Biochemist: The target is a DUF433 domain-containing protein from Actinomycetes: MNHPAPAFGVPAPVVAHLSPPQRRYPRDTPLLERIVVDPEIVHGRPVVRGTRMRVADVLALLAAGSSVAEILEDYPYLTEDDIRACLQYAAAQVDHAILITS

The starting binder is an antibody Fv: VH: QVQLQESGPGLVAPSQSLSITCTVSGFDLYPHPMNWVRQPPGKGLEWLGMIFMDLSTGYNSALKSRLSISKDNSKSQVFLKMNSLHTDDTARYYCARSRSTRFDYWGQGTTLTVSS VL: DIVLTQSPASLSASVGETVTITCRASGNINGRLAWYQQKQGKSPQLLVYSASTLFDGVPSRFSGSGSGTQYSLKINSLQPEDFGSYYCQHREGDLWTFGGGTKLEIK

Backbone model:
């Protein structure tokens, strides 16, 4: 895994594997393996593996008040675990101390 | 407050193209799927097409070859383009916001007349 | 493709009456139906979705019901502001379909 950035939500770059299309996950696969950072996919923004759906896109839908079921209705290529992976990824990205410098 | 407002040319000649803009305010356009609906005078509602947050689109199969929907999130605008207009395309055109199985907000609509 | 057939096409009723409007789908739509009200000269407004869920701010005299291919919108104790047209709507994937409409007129 990459080293973390010292500022707001700036993840250290990771050389992410290109997501294979429509891949099934083995049982008990960690949720974070569902998130990919690839410079050739959406300019290196974190996305759900096998899609161009950004983690930020899923968070925006949730923040707008969409339920998981409603999101899956509009984006049926996603799964409930993909949405949980986006939440876990985002939680990890914001779980750091904020240093205020003058 | 949530507002959707359509604007278009009002009058267009047959065989030309229509461009209508839906401008939204009171909410962030970005995460919401957006739809276009028309209503000919004295008639019912006809769904035309939609655009999702990921920019994928769906269109009424009878009109698909003539329709294009796009959006510009930075301007809070959704666009409808329709080619090869007929007099039968005379209608009030609405944009609407959707979520899952429903349209929760509608614009006031703009009237298009297709006439020589 | 799902076709929605509304009935009746029009009806007349008096204030205070209870009316029921129906929507029949050409195939099973599993409760995935919404109802809209359109007053003369105005845009449509959502009343009910998922067959029976009342949209926020809609008066409780409106109710939806049904399953499979048969759905109804009921308006209890009709008020003057309820006159207008009513449409059912279904979504299948990335395609939406409206019923033909029901015009509710004051008697």
């Amino acid at each position: 895994m990459n080293h973390p950035a010292p500022a707001f939500g700036v993840p250290a770059p990771v050389v992410a594997h290109l997501s294979p299309p429509q891949r099934r996950y083995p049982r008990d696969t960690p949720l974070l393996e569902r998130i990919v950072v690839d410079p050739e996919i959406v300019h290196g923004r974190p996305v759900v593996r096998g899609t161009r759906m950004r983690v930020a896109d899923v968070l925006a839908l949730l923040a707008a008040g969409s339920s998981v079921a409603e999101i899956l209705e509009d984006y049926p290529y996603l799964t409930e675990d993909d949405i949980r992976a986006c939440l876990q990824y985002a939680a990890a990205q914001v779980d750091h101390a904020i240093l205020i410098t003058s | 407050q949530v507002q959707l407002q359509e604007s278009g040319p009002g009058l267009v000649a047959p065989s030309q193209s229509l461009s209508i803009t839906c401008t939204v305010s009171g909410f962030d356009l970005y995460p919401h799927p957006m739809n276009w609906v028309r209503q000919p005078p004295g008639k019912g509602l006809e769904w035309l097409g939609m655009i999702f947050m990921d920019l994928s689109t769906g269109y009424n199969s009878a009109l698909k070859s003539r329709l294009s929907i796009s959006k510009d999130n930075s301007k809070s605008q959704v666009f409808l383009k329709m080619n090869s207009l007929h007099t039968d395309d005379t209608a009030r055109y609405y944009c609407a916001r959707s979520r899952s199985t429903r349209f929760d907000y509608w614009g006031q609509g703009t009237t298009l007349t297709v006439s020589s | 493709d799902i076709v929605l057939t509304q009935s009746p096409a029009s009806l007349s009723a008096s204030v205070g009456e209870t009316v029921t409007i129906t929507c029949r789908a050409s195939g099973n739509i599993n409760g995935r139906l919404a109802w809209y009200q359109q007053k003369q000269g105005k845009s449509p407004q959502l009343l009910v979705y998922s067959a029976s869920t009342l949209f926020d701010g809609v008066p409780s005299r409106f109710s939806g019901s049904g399953s499979g291919t048969q759905y109804s919108l009921k308006i209890n104790s009709l008020q003057p502001e309820d006159f207008g047209s009513y449409y059912c709507q279904h979504r299948e994937g990335d395609l939406w379909t409206f019923g033909g409409g029901t015009k509710l007129e004051i008697k």

Where do they meet?

Structural biologist: The site combines a nonpolar patch (A60, L61, A64), nearby Y75 and Y77, and an acidic helical stretch (E70, E73, D74). Target residues have no prefix; H: and L: mark the binder's heavy and light chains, each numbered sequentially. All structures and outcomes here are computed, not measured.

Biochemist: What happens with H:F52Y and L:R91K?

Structural biologist: H:F52, in CDR-H2, rests against D74 and Y75. L:R91, in CDR-L3, forms a salt bridge with D74 and a hydrogen bond to the E73 backbone. The mutant scores below the start. Tyrosine keeps both contacts, but lysine only grazes the acids, so the likely cost is losing arginine's reach and branched tip.

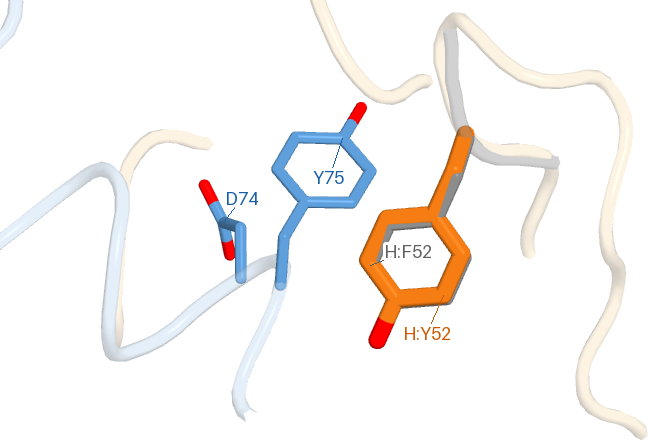
H:F52Y beside D74 and Y75, with the old side chain gray, the new one orange and target residues blue. Only one of the repeated predictions is pictured each time, with dashes for its possible hydrogen bonds; some don't hold up in repeat predictions, and the text doesn't count them.

Biochemist: And H:M53H with L:R91H?

Structural biologist: H:M53 nestles against the target's M53, D57, L61 and Y75, its backbone hydrogen-bonding to Y75, while L:R91 pairs with D74. The calculation strongly disfavors this mutant and cannot place it reliably. Histidine is probably too polar for the first position and too short and weakly charged for the second.

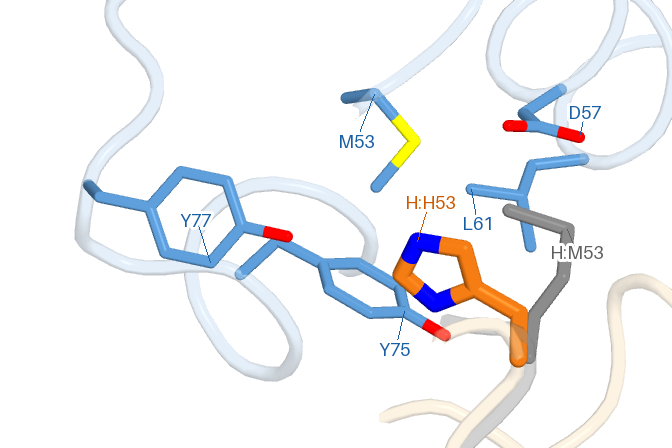
H:M53H laid onto the earlier pose, with target M53, D57, L61, Y75 and Y77.

Biochemist: What about H:M53I with H:D54F?

Structural biologist: Beside H:M53 and its largely nonpolar niche, H:D54 touches Y75 and hydrogen-bonds to Y77. The pair is predicted to be very harmful. Isoleucine keeps all but the contact with target M53, which phenylalanine now meets along with both tyrosines. The Y77 hydrogen bond disappears, as does one from H:R99 to A64, and the added packing apparently cannot compensate.

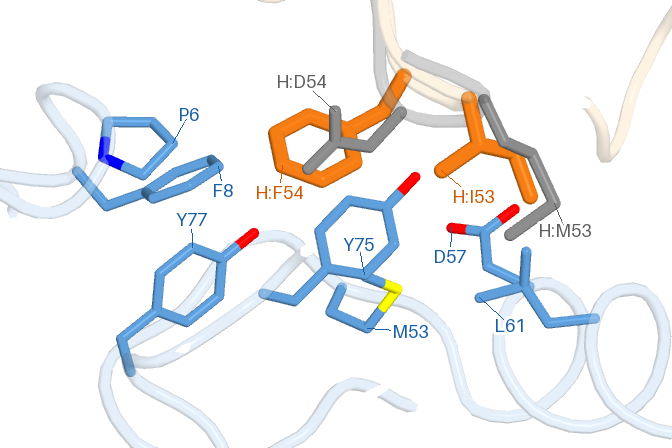
H:M53I and H:D54F near target M53, D57, L61, Y75 and Y77.

Biochemist: How does H:F52W fare with L:R91E?

Structural biologist: Both original residues contact D74, and H:F52 also meets Y75. This mutant scores far below the start, with no dependable binding geometry. Glutamate may be repelled by E73 and D74, and tryptophan may crowd the site.

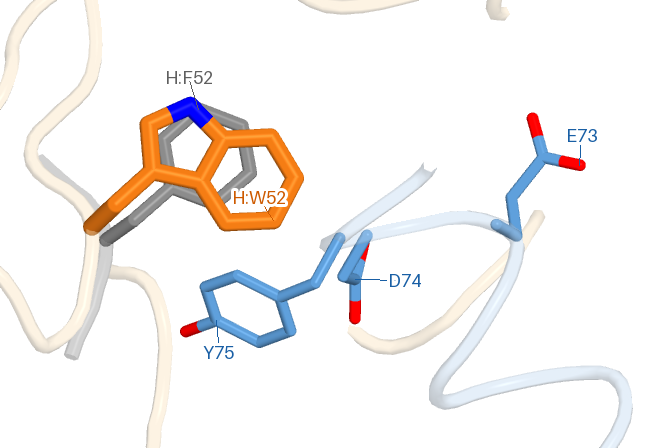
H:F52W laid onto the earlier pose, with E73, D74 and Y75.

Biochemist: And H:R99Y with L:R91H?

Structural biologist: H:R99, in CDR-H3, hydrogen-bonds to the A64 backbone and lies against E70; L:R91 holds D74. Replacing both is predicted to be highly deleterious. The new contacts are uncertain, but removing two positive charges opposite an acidic surface is a plausible cause.

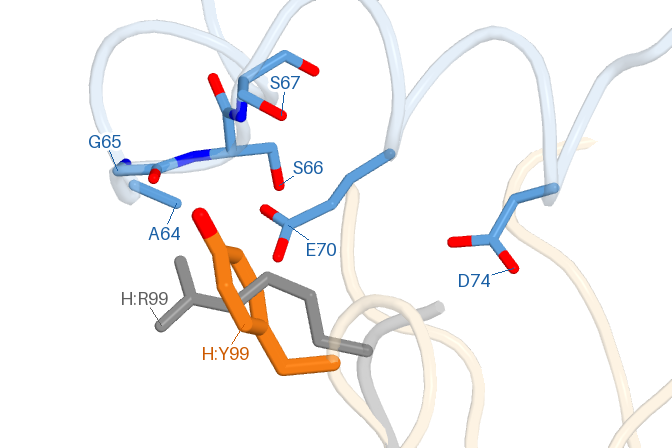
H:R99Y laid onto the earlier pose, near A64, G65, S66 and E70.

Biochemist: What do H:F52W and H:S100Y do together?

Structural biologist: H:F52 lies on D74 and Y75, and the small H:S100 on E70. The calculation heavily disfavors the combination. Tryptophan keeps D74 but loses Y75, tyrosine touches E70 and E73, and the binder shifts, suggesting that the original arrangement cannot accommodate so much bulk.

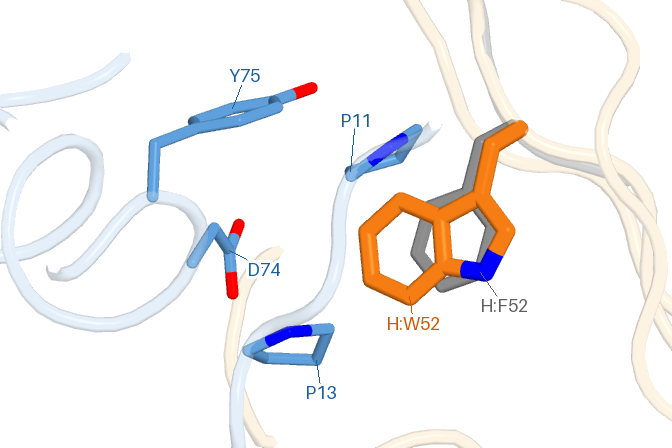
H:F52W with P11, P13, D74 and Y75, the old binder laid onto the new pose.

Biochemist: What about H:P33I alone?

Structural biologist: H:P33, in CDR-H1, hardly reaches D74 and Y75. The substitution is predicted to be beneficial, and this mutant becomes the running best. Isoleucine settles against D74, while H:R99 gains a hydrogen bond to S66 and H:S100 meets E73. The larger side chain probably fills a gap.

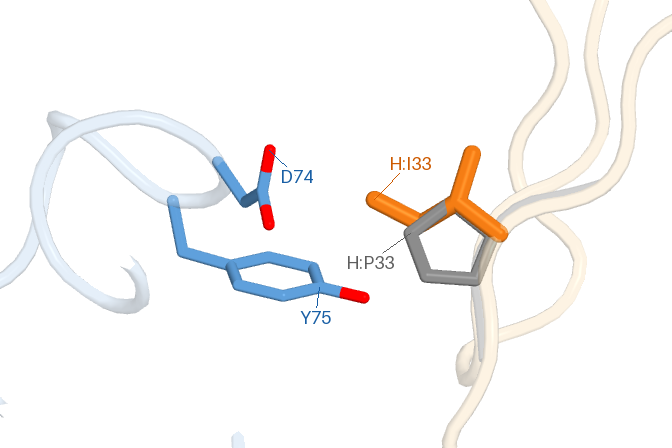
H:P33I beside D74 and Y75.

Biochemist: On that background, H:F52N with H:R102T?

Structural biologist: H:F52 now leans on Y75, and H:R102, in CDR-H3, forms a salt bridge with E70. The mutant scores far below the running best and has no trustworthy placement. Losing the aromatic ring, the positive charge or both could be responsible.

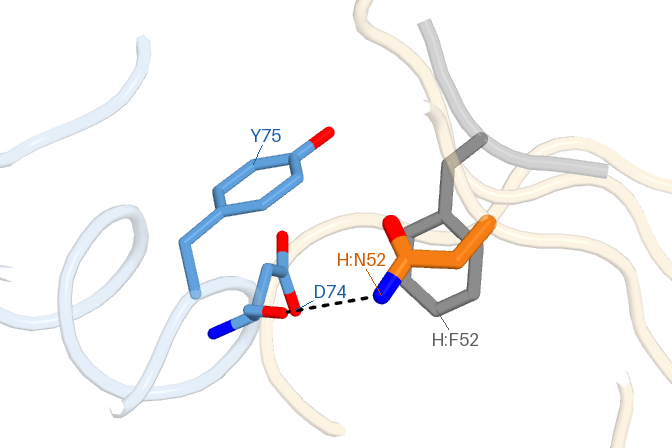
H:F52N with D74 and Y75.

Biochemist: And L:R32K with L:L95E?

Structural biologist: L:R32, in CDR-L1, makes a salt bridge with E73; L:L95 has no consistent target contact. The calculation favors the pair, so both join H:P33I in the running best. Lysine keeps the bridge, and glutamate finds no stable partner. The target's N-terminal residues N2, H3 and P6 now touch L:D94, H:F52 and H:D54, respectively. The effect may be indirect, since the substituted residues' own contacts do not explain it.

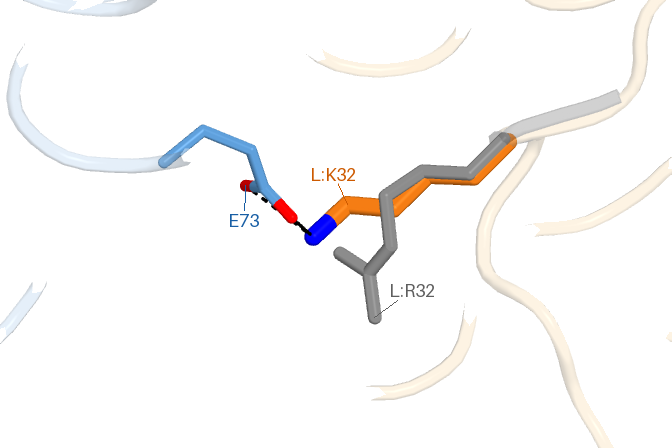
L:R32K beside E73, the old binder laid onto the new pose.

Biochemist: What comes of H:H32Q with H:R99H?

Structural biologist: H:H32 only brushes A64, whereas H:R99 now hydrogen-bonds to S66 and the A64 and G65 backbones, and touches E70. The mutant is predicted to be very harmful. The binder moves, glutamine makes no lasting contact, and H:H99 scarcely reaches S66 and D74. Losing arginine's hydrogen bonds is the likeliest explanation.

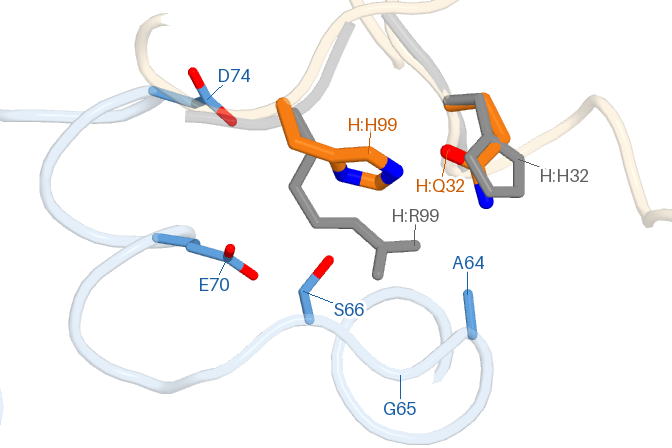
H:R99H and H:H32Q with A64, G65, S66, E70 and D74.

Biochemist: How about H:I33T with H:S100L?

Structural biologist: H:I33 presses on D74; H:S100 touches E70 and E73, and its backbone hydrogen-bonds to D74. This scores far below the running best. Threonine only skims D74 and Y75, leucine's backbone bonds to E70 instead, and H:R99 loses its S66 bond. CDR-H2 also trades its N-terminal contacts for D74 and Y75. Shrinking one residue while enlarging the other probably spoils the fit around D74.

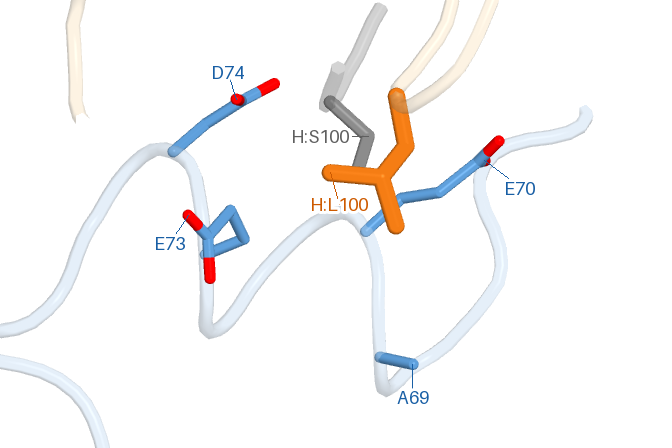
H:S100L among A69, E70, E73 and D74.

Biochemist: And H:M53I with L:D94N?

Structural biologist: H:M53 still sits against target M53, D57, L61 and Y75. L:D94 touches the target's first three residues, hydrogen-bonding to the backbone of H3. The pair is predicted to be helpful and is carried forward. Isoleucine retains all of methionine's contacts and H:I33 gains Y75, while asparagine and CDR-H2 release the N-terminal segment. A less flexible side chain may seat better, though neither substitution is isolated. It also suggests that H:D54F is the main liability in the earlier H:M53I pairing.

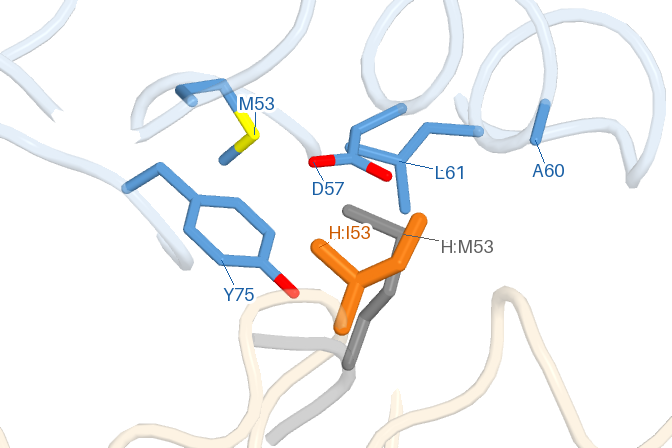
H:M53I with target M53, D57, A60, L61 and Y75.

Biochemist: What does H:S100D do alone?

Structural biologist: The serine lies among E70, E73 and D74. Aspartate is predicted to be deleterious relative to the running best. It still touches E70, but brings negative charge close to both glutamates, so repulsion is the likely cause. H:R99 gains a salt bridge with E70 but loses its A64 and S66 bonds, and H:I33 leaves Y75.

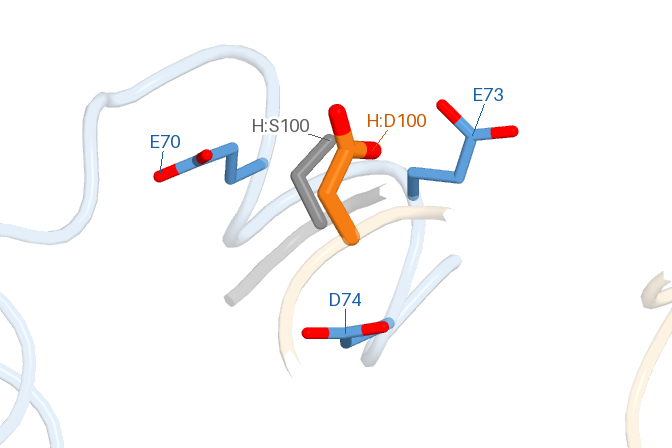
H:S100D beside E70, E73 and D74.

Biochemist: And H:T101G with L:K32R?

Structural biologist: Both residues meet E73, H:T101 through packing and L:K32 through a salt bridge. The mutant is predicted to be roughly neutral, so the running best stands. Both contacts fade, and H:R99 loses its S66 bond. A new H:R99 salt bridge with E70 and an H:S100 hydrogen bond to E73 may compensate.

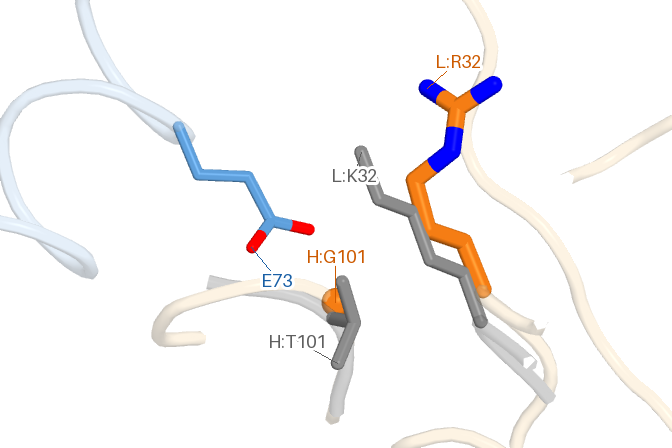
H:T101G and L:K32R around E73.

Biochemist: What about H:P31F with H:I33L?

Structural biologist: H:P31 covers A60 and A64, and H:I33 covers D74 and Y75. The calculation strongly disfavors this mutant. Both replacements keep those partners, and new contacts form with R52, E70 and Y77. However, H:Y30 loses its hydrogen bond to R54, H:R99 its bond to A64, and H:I53 its D57 contact. The altered shapes probably displace their neighbors.

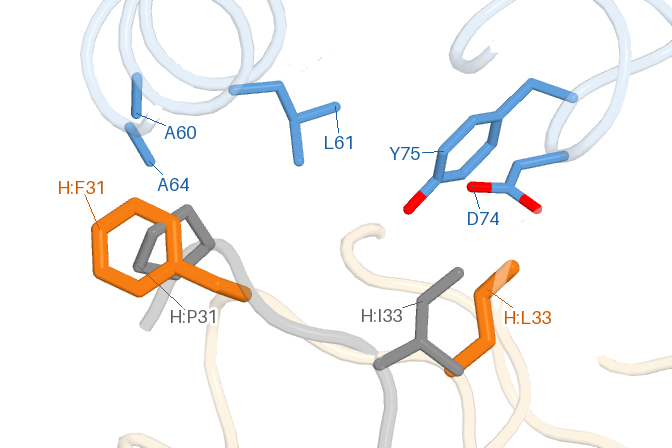
H:P31F and H:I33L with A60, L61, A64, D74 and Y75.

Biochemist: And H:Y30W with H:I33V?

Structural biologist: H:Y30, in CDR-H1, hydrogen-bonds to R54 and D57 and rests on A60; H:I33 meets D74 and Y75. The mutant scores below the running best. Tryptophan keeps D57 and A60 and adds A56, but loses R54, while valine makes only marginal contact. Tyrosine's hydroxyl can both donate and accept hydrogen bonds, and isoleucine has an extra carbon; either may matter.

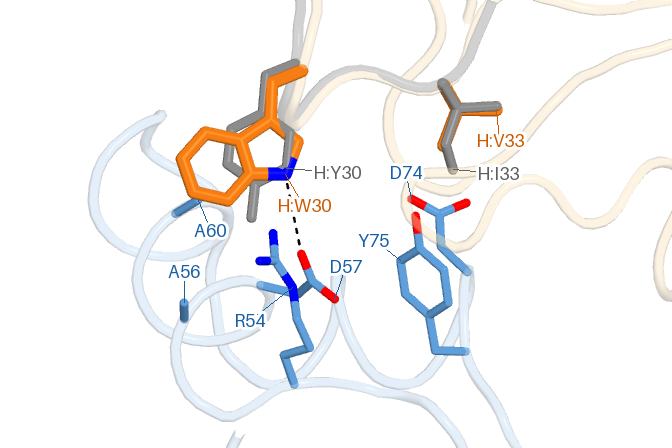
H:Y30W and H:I33V with R54, A56, D57, A60, D74 and Y75.

Biochemist: Which design is best overall?

Structural biologist: The one carrying H:P33I, H:M53I, L:R32K, L:D94N and L:L95E. It scores far above the start, with a confidently predicted interface: VH: QVQLQESGPGLVAPSQSLSITCTVSGFDLYPHIMNWVRQPPGKGLEWLGMIFIDLSTGYNSALKSRLSISKDNSKSQVFLKMNSLHTDDTARYYCARSRSTRFDYWGQGTTLTVSS VL: DIVLTQSPASLSASVGETVTITCRASGNINGKLAWYQQKQGKSPQLLVYSASTLFDGVPSRFSGSGSGTQYSLKINSLQPEDFGSYYCQHREGNEWTFGGGTKLEIK

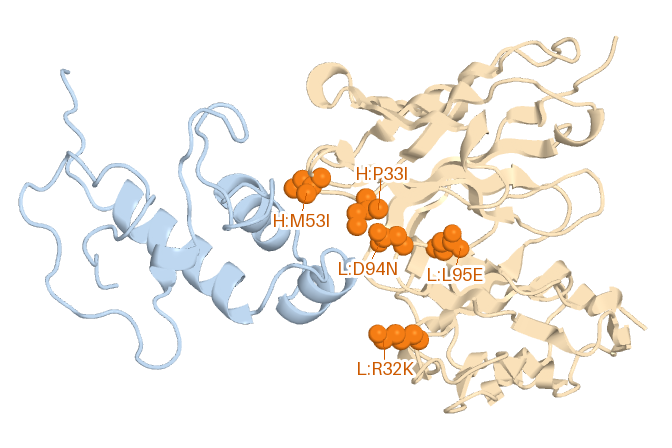
The final complex, target pale blue and binder pale orange, with side chains that differ from the start as orange spheres.

Biochemist: So what does this target want from a binder?

Structural biologist: The predictions favor closely fitted nonpolar side chains around L61 and Y75: H:I53, H:F52 and H:I33, the last being the only gain isolated by a single substitution. They also favor keeping compact H:P31 over A60 and A64, and hydrogen bonds from H:Y30 to R54 and D57, H:D54 to Y77, and H:R99 to A64 through S66. Opposite the acidic stretch they favor positive charge, with H:R102 at E70, L:R91 at D74 and, seemingly less critically, L:K32 at E73, while H:S100 stays small and uncharged.

They disfavor negative charge facing those acids, shorter replacements for H:R99, H:R102 or L:R91, smaller residues at H:33, and extra bulk at H:31, H:52, H:54 or H:100. Most of these preferences come from paired substitutions, so each position's share remains an inference.